Antibody variants against an ANTAR domain-containing protein

The target is an ANTAR domain-containing protein from Cyanobacteriota: MIPIREIAQQALTTGRLTVEAEKLIGQLLLSASYSLEDLNAYMSLQLAAMAGRVKQESLELAQANYS

The starting antibody Fv, with each chain numbered sequentially: VH: QVQLVQSGAEVKKPGASVKVSCKASGYTFTSLVMNWMRQAPGQGLEWMGWINTMNGEATYADKFQGRVTFTLDTSISTAYMELSRLRSDDTAVYYCARYVLNRLGGGIPLLIWGQGTLVTVSS VL: DVVMTQSPLSLPVTLGQPASISCRSSQSLLEDNLDTQLHWYLQKPGQSPQLLIYLVSNRASGVPDRFSGSGSGTDFTLKISRVEAEDVGVYYCMQSQKGPITFGQGTKLEIK

In silico complex, binder last:
Amino acid sequence: MIPIREIAQQALTTGRLTVEAEKLIGQLLLSASYSLEDLNAYMSLQLAAMAGRVKQESLELAQANYS
Amino acid sequence: QVQLVQSGAEVKKPGASVKVSCKASGYTFTSLVMNWMRQAPGQGLEWMGWINTMNGEATYADKFQGRVTFTLDTSISTAYMELSRLRSDDTAVYYCARYVLNRLGGGIPLLIWGQGTLVTVSS
Amino acid sequence: DVVMTQSPLSLPVTLGQPASISCRSSQSLLEDNLDTQLHWYLQKPGQSPQLLIYLVSNRASGVPDRFSGSGSGTDFTLKISRVEAEDVGVYYCMQSQKGPITFGQGTKLEIK
């Protein structure tokens, strides 16, 4: 099982959060064991997404549907 | 709005146990973690540990390992902290506090604190 | 454990004057590609602690502009540009970078 911190750190490094990764994090937050490291990485990912440093694929797909 | 309402003040003798409740209002009781802190009179804040509100797994600070137990009753949106083998230096206000779960890309991680529960340990 | 050391522990301030509180961690709170988990709380008399600044420098909702946070690594500072009567209370820094979560000793701000 990939922990939340690894998924979050990968997205922070690449600058991109895929639809699959976003769904998996959501599932893990509701059902998995997670540590302080997992929560810290998730908080950093939230801020990066808010600031636009991480691009969310789900938002890009929604914007493409307007065209 | 989420609120945390704790049980009332308690007076205990050394050697006894105390169980403090923390009831969440609102429908997101099962968000990330519920933290427990305490504060001795006139002193600073001390973290006791936390419980994962989804799966019930607890993490305890080393100082309290073996004396504290965190539990949940999700049917009534309530977390519990039980401290055993009480000593006079356990006299403190005990707080629960939680992060509010936010959707990705929104919100600020916030700690919502209960009002505190005074536990007095005296002979 | 990460020890958080605040100074001063007592801070009498004249209304309208600036105030500065220092918080030093025994270990660096830097992590590659992650925000630094250093937060500030204010506990007003008779109240529960309330979040003031999170992740070093971000003001929580409703916190006035006169509060600011800064720092990196092991050295962090909370500043109040002009102290008001409502600012009285005890200020705590808290780190959640490394378990266990630890608080500074507190700085009691009083109007003199």
């Amino acid at each position: 099982m990939i922990p939340i911190r690894e998924i979050a750190q990968q997205a922070l490094t690449t600058g991109r959060l895929t639809v699959e990764a976003e769904k998996l994090i959501g599932q893990l937050l509701l059902s998995a064991s997670y540590s302080l490291e997992d929560l810290n990485a998730y908080m950093s990912l939230q801020l990066a997404a808010m600031a636009g440093r991480v691009k969310q694929e789900s938002l890009e797909l929604a914007q493409a549907n307007y065209s | 709005q989420v609120q945390l309402v704790q049980s009332g003040a308690e007076v205990k003798k050394p050697g006894a146990s105390v169980k403090v409740s923390c009831k969440a209002s609102g429908y997101t009781f099962t968000s990330l973690v519920m933290n427990w802190m305490r504060q001795a009179p006139g002193q600073g804040l001390e973290w006791m540990g936390w419980i994962n509100t989804m799966n019930g797994e607890a993490t305890y600070a080393d100082k309290f390992q073996g004396r504290v137990t965190f539990t949940l009753d999700t049917s009534i949106s309530t977390a519990y902290m039980e401290l055993s083998r009480l000593r006079s230096d356990d006299t403190a206000v005990y707080y629960c506090a939680r992060y509010v779960l936010n959707r990705l890309g929104g919100g600020i991680p916030l700690l919502i604190w209960g009002q505190g529960t005074l536990v007095t340990v005296s002979s | 454990d990460v020890v958080m050391t605040q100074s001063p522990l007592s801070l009498p301030v004249t209304l309208g004057q600036p105030a500065s509180i220092s918080c030093r961690s025994s270990q660096s709170l830097l992590e590659d590609n992650l925000d630094t988990q250093l937060h500030w709380y204010l506990q007003k008399p008779g109240q529960s602690p309330q979040l003031l600044i999170y992740l070093v420098s971000n003001r929580a909702s409703g916190v006035p502009d006169r509060f600011s946070g800064s720092g990196s690594g092991t050295d962090f500072t909370l500043k109040i540009s002009r102290v008001e009567a409502e600012d009285v209370g005890v200020y705590y820094c808290m780190q959640s970078q490394k378990g266990p979560i630890t608080f500074g000793q507190g700085t009691k701000l009083e109007i003199k």

All structures and outcomes here come from computed predictions, not from measurements.

In simulations of the complex, the variant with VH W50L, N52E and L101Y is predicted to bind less favorably than the starting design, which remains the current lead. VH Trp50 originally rests against target Ser35, Leu36 and Leu39, VH Asn52 hydrogen-bonds to the backbone of target Ala32, and VH Leu101 has no steady contact. The variant has no reliable pose, so losing the broad tryptophan ring is only one possible cause.

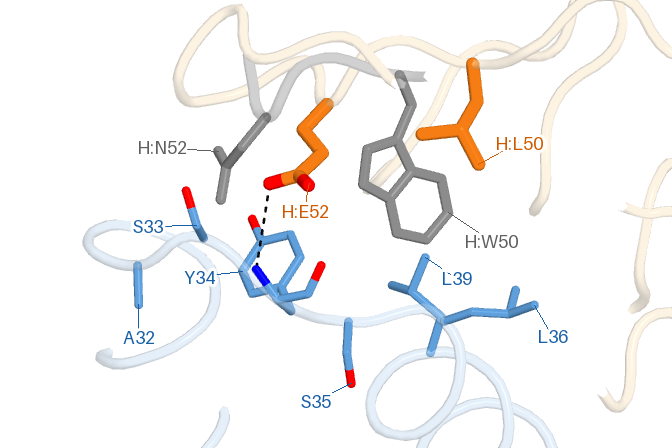
VH W50L and N52E near target Ala32, Tyr34, Leu36 and Leu39, with old side chains gray, new ones orange and target residues blue. Throughout, dashed lines are the polar contacts of just the one model drawn; only those that persist from model to model count as bonds in the text.

With VH N55L and N102Y plus VL L34H, predicted binding goes down. In the current lead, VH Asn55 hydrogen-bonds to target Ser33, VH Asn102 makes a backbone hydrogen bond with target Gln46, and VL Leu34 touches target Ala41. Leucine cannot reproduce an asparagine's side-chain bond, but the new pose is too uncertain to assign blame.

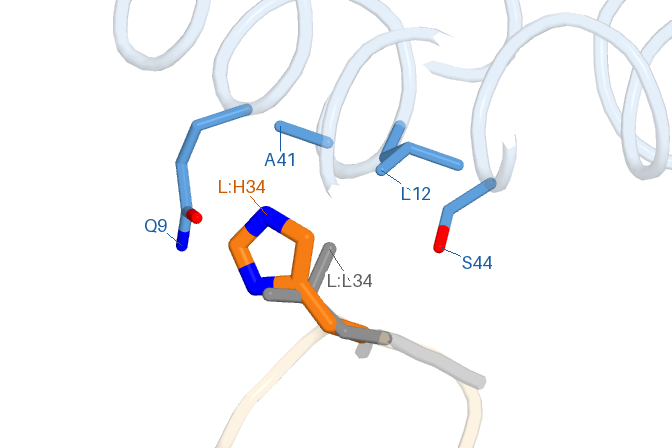
VL L34H beside target Gln9, Leu12, Ala41 and Ser44.

The thing to know about VH G105S is that it leaves the predicted interaction about the same. Glycine only grazes the target, and serine likewise just brushes target Leu47 and Met50. Some contacts elsewhere lapse, including VH Arg103's backbone bond with target Gln46, at no clear cost. Glycine is kept.

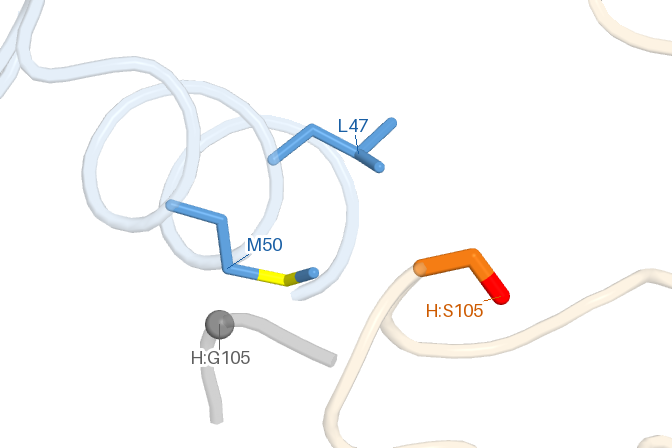
VH G105S near target Leu47 and Met50, with the old binder laid onto the new pose.

In simulations, the VL D35T variant is predicted to bind less favorably than the current lead. VL Asp35 holds target Ser44 through both side-chain and backbone hydrogen bonds. Threonine, uncharged and branched near the backbone, may not support that arrangement, although no trustworthy pose shows this.

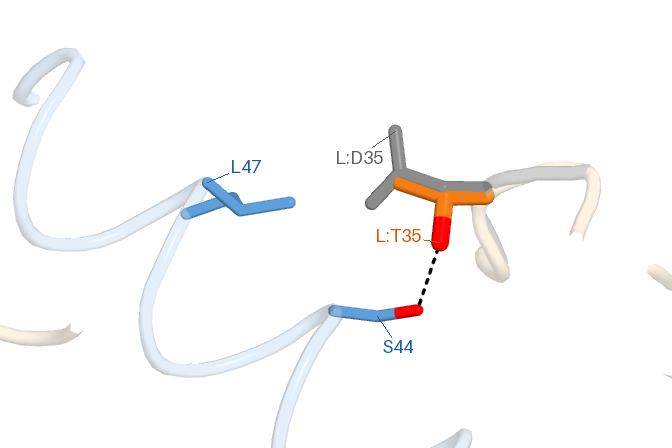
VL D35T beside target Ser44 and Leu47.

What happens to predicted binding with VH N55S and R103D plus VL S96K is that it drops. The old residues bond to target Ser33, Gln46 and Asn40 respectively, the latter two through backbone hydrogen bonds. Reversing a charge or introducing a long lysine could disturb these close approaches, but the variant cannot be placed confidently.

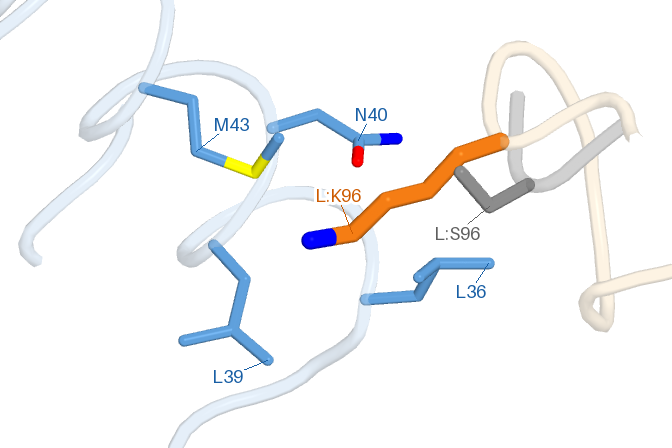
VL S96K near target Leu36, Leu39, Asn40 and Met43, with the variant laid onto the earlier pose.

Combining VH N102S and R103Y with VL L34Y weakens the modelled interaction. Both VH positions previously make backbone bonds with target Gln46, while VL Leu34 meets target Ala41. With no dependable new pose, the effects cannot be separated.

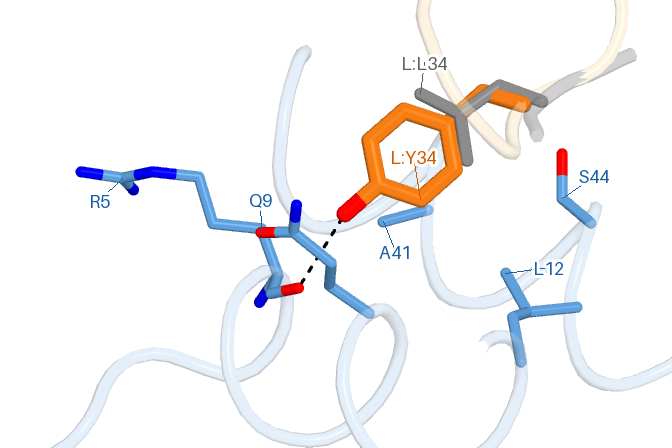
VL L34Y beside target Arg5, Gln9, Leu12, Ala41 and Ser44.

In simulations, the variant with VH L32I plus VL L34F and G99L is predicted to bind far more favorably, and it becomes the current lead. Where VL Leu34 packs only against target Ala41, phenylalanine also reaches Arg5, Ala8, Gln9, Leu12 and Ser44, its flat ring spanning two helical stretches. VL Leu99 presses against target Leu36, which glycine hardly reaches. VH Ile32 preserves leucine's contacts with target Leu29, Tyr34 and Leu39. Elsewhere, VH Gly105 gains a backbone bond with target Gln46, while VL Gln97 loses its bond with target Asn40. Added nonpolar packing probably explains the gain, though no single replacement can claim it.

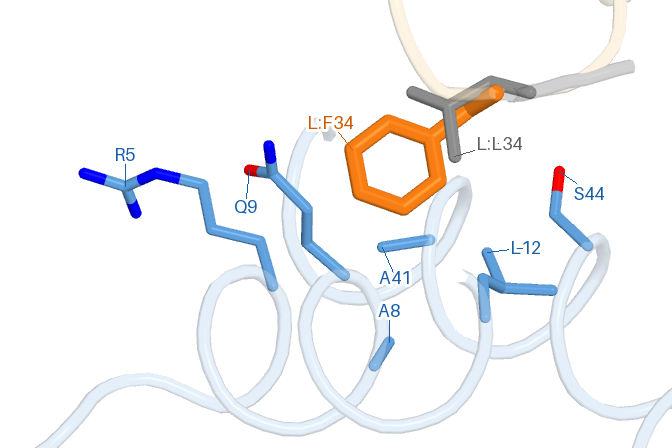
VL L34F among target Arg5, Ala8, Gln9, Leu12, Ala41 and Ser44.

With VH V33Y added to this lead, predicted binding goes down. Tyrosine lies against target Tyr34 and Leu39, which valine only skims, but backbone bonds disappear between VH Leu104 and target Gln56, and from VH Gly105 and Gly107 to target Gln46. These losses in the CDR-H3 loop seem to outweigh the local gain, and valine stays.

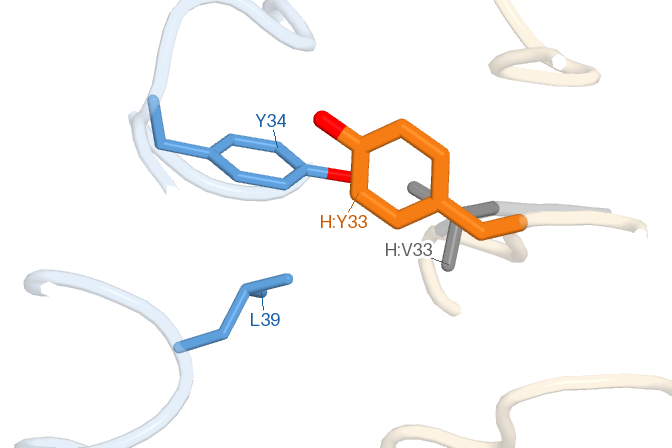
VH V33Y beside target Tyr34 and Leu39.

The thing to know about VH N52D and G105I with VL S96T is that they greatly weaken the predicted interaction. In the current lead, VH Asn52 touches target Tyr34, while VH Gly105 and VL Ser96 make backbone bonds with target Gln46 and Asn40 respectively. Bulky isoleucine might distort the loop, or aspartate's charge might be unwelcome, but no credible pose settles the matter.

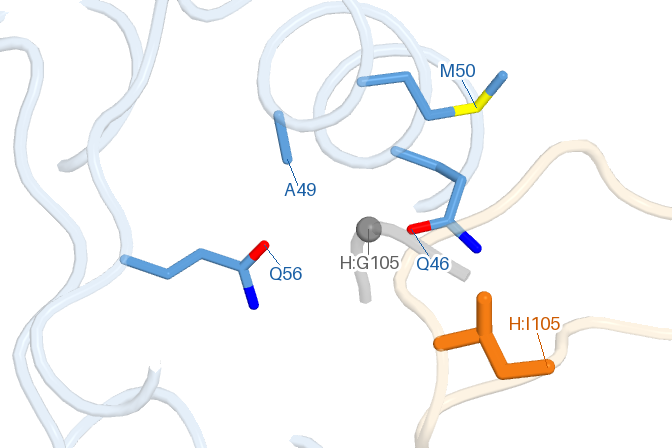
VH G105I near target Gln46, Ala49, Met50 and Gln56, with the variant laid onto the earlier pose.

In simulations, the VH I32Y, N55W and G105S variant is predicted to bind far less favorably than the current lead. Beforehand, VH Ile32 nestles among target Leu29, Tyr34 and Leu39, VH Asn55 bonds to the backbone of target Ala32, and VH Gly105 bonds with target Gln46. The large aromatic rings may not fit, though the new arrangement is unresolved.

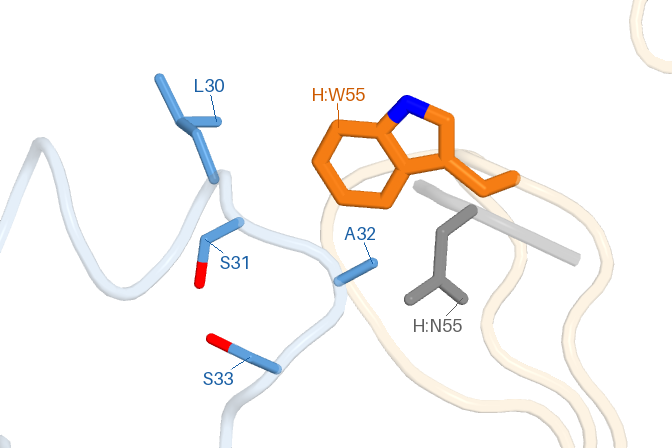
VH N55W beside target Leu30, Ser31, Ala32 and Ser33.

With VH E57R plus VL N58H and L99F, predicted binding falls sharply. VH Glu57 has no stable target contact, whereas VL Asn58 lies against target Leu47 and VL Leu99 against target Leu36. Rings could crowd those contacts, and the charge reversal could also matter. The variant's placement is too doubtful to tell.

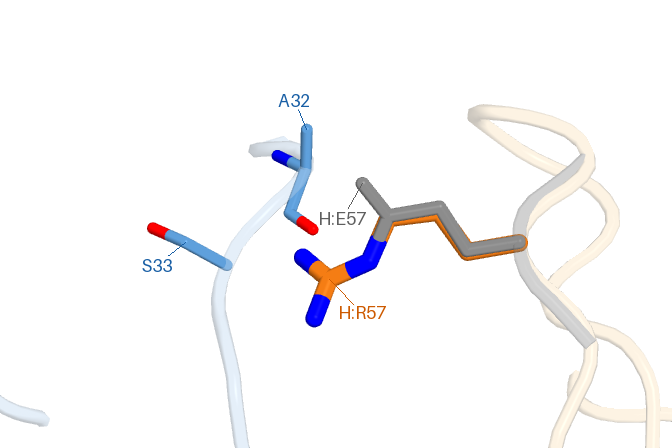
VH E57R near target Ala32 and Ser33, with the variant laid onto the earlier pose.

VH G107A leaves the computed interaction essentially alone and is not carried forward. Glycine's backbone bond with target Gln46 gives way to a glancing touch, and VH Gly105 loses its bond to the same residue. The contacts do not explain why this costs so little.

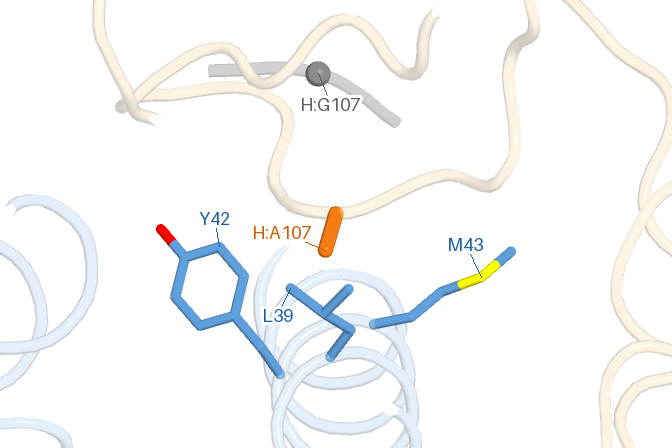
VH G107A near target Leu39, Tyr42 and Met43, with the old binder laid onto the new pose.

In simulations, the variant with VH I32Y alone is predicted to bind far less favorably than the current lead. Isoleucine's packing against target Leu29, Tyr34 and Leu39 vanishes, as does its backbone bond with Tyr34, and tyrosine finds no lasting contact. VH Leu104 and Gly105 also lose backbone bonds. Since both leucine and isoleucine fit here, the patch appears to prefer an aliphatic side chain to a larger, polar-tipped ring.

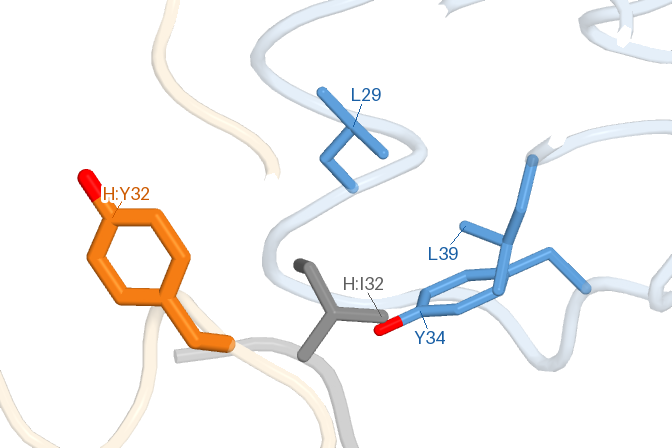
VH I32Y beside target Leu29, Tyr34 and Leu39.

What happens to predicted binding with VH R103K plus VL N33Y and S96T is that it goes up, making this variant the current lead. VH Lys103 keeps the positive charge and the backbone bond with target Gln46, and VL Thr96 keeps the bond with target Asn40. VL Tyr33 still packs against target Gln9 but lacks asparagine's hydrogen bond, and VH Leu104 loses its bond with target Gln56. These contacts offer no clear reason for the gain.

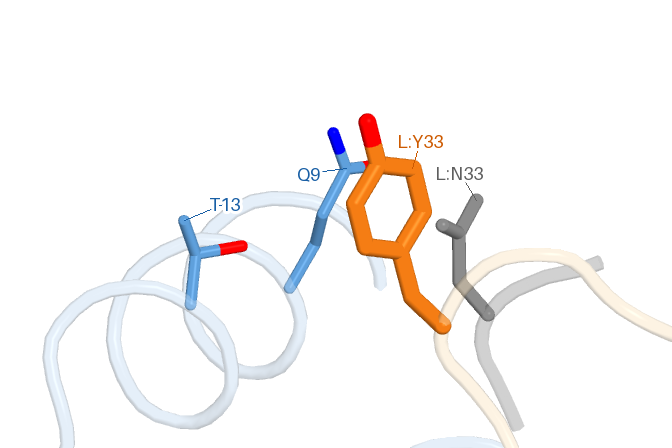
VL N33Y beside target Gln9 and Thr13.

The thing to know about VH V33Y on this lead is that it strengthens the predicted interaction, so it is kept. Valine has no steady contact here, whereas tyrosine hydrogen-bonds to the backbone of target Tyr34, and neighboring VH Ile32 gains a backbone bond with that residue. Unlike in the earlier V33Y variant, VH Gly105 and Gly107 retain their bonds with target Gln46. The tyrosine's value apparently depends on the rest of the binder.

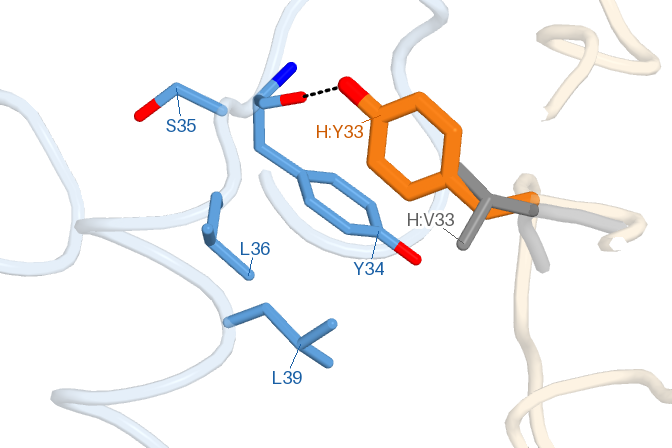
VH V33Y beside target Tyr34, Ser35, Leu36 and Leu39.

The best design overall carries VH L32I, V33Y and R103K with VL N33Y, L34F, S96T and G99L. Its interface is confidently modelled, and it is predicted to bind far better than the start.

Its sequence is: VH: QVQLVQSGAEVKKPGASVKVSCKASGYTFTSIYMNWMRQAPGQGLEWMGWINTMNGEATYADKFQGRVTFTLDTSISTAYMELSRLRSDDTAVYYCARYVLNKLGGGIPLLIWGQGTLVTVSS VL: DVVMTQSPLSLPVTLGQPASISCRSSQSLLEDYFDTQLHWYLQKPGQSPQLLIYLVSNRASGVPDRFSGSGSGTDFTLKISRVEAEDVGVYYCMQTQKLPITFGQGTKLEIK

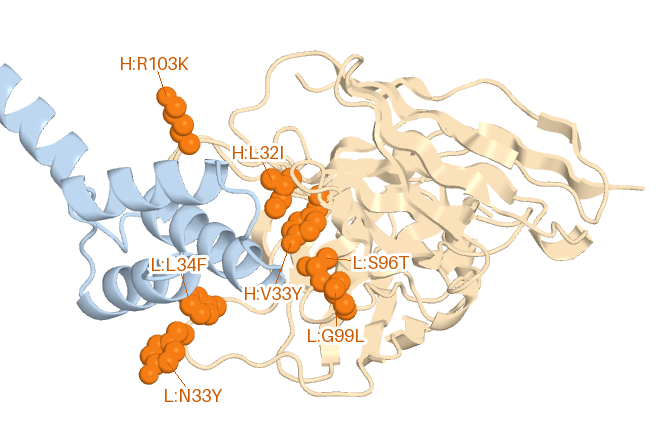
The final complex, with the target pale blue, the binder pale orange and side chains that differ from the start as orange spheres.

Against this target, the predictions favor well-fitted nonpolar side chains supported by backbone hydrogen bonds. VH position 32 suits an aliphatic residue beside target Tyr34. Phenylalanine at VL 34 spans target Leu12 and Ala41, and leucine at VL 99 joins VH Trp50 on target Leu36, although those VL replacements are only assessed within a group. VH Leu104 and Ile108 pack around target Gln46, which takes backbone bonds from VH Lys103, Gly105 and Gly107. Aspartate is favored at VL 35 for target Ser44, and either serine or threonine at VL 96 maintains the bond with target Asn40.

The predictions argue most directly against tyrosine at VH 32 and threonine at VL 35. Serine at VH 105 and alanine at VH 107 are each tolerated alone, while the case against bulk at VH 105 or a smaller residue at VH 50 rests on combined replacements. Tyrosine at VH 33 is favored only in the setting where it reaches the target backbone and the CDR-H3 glycines keep their hold.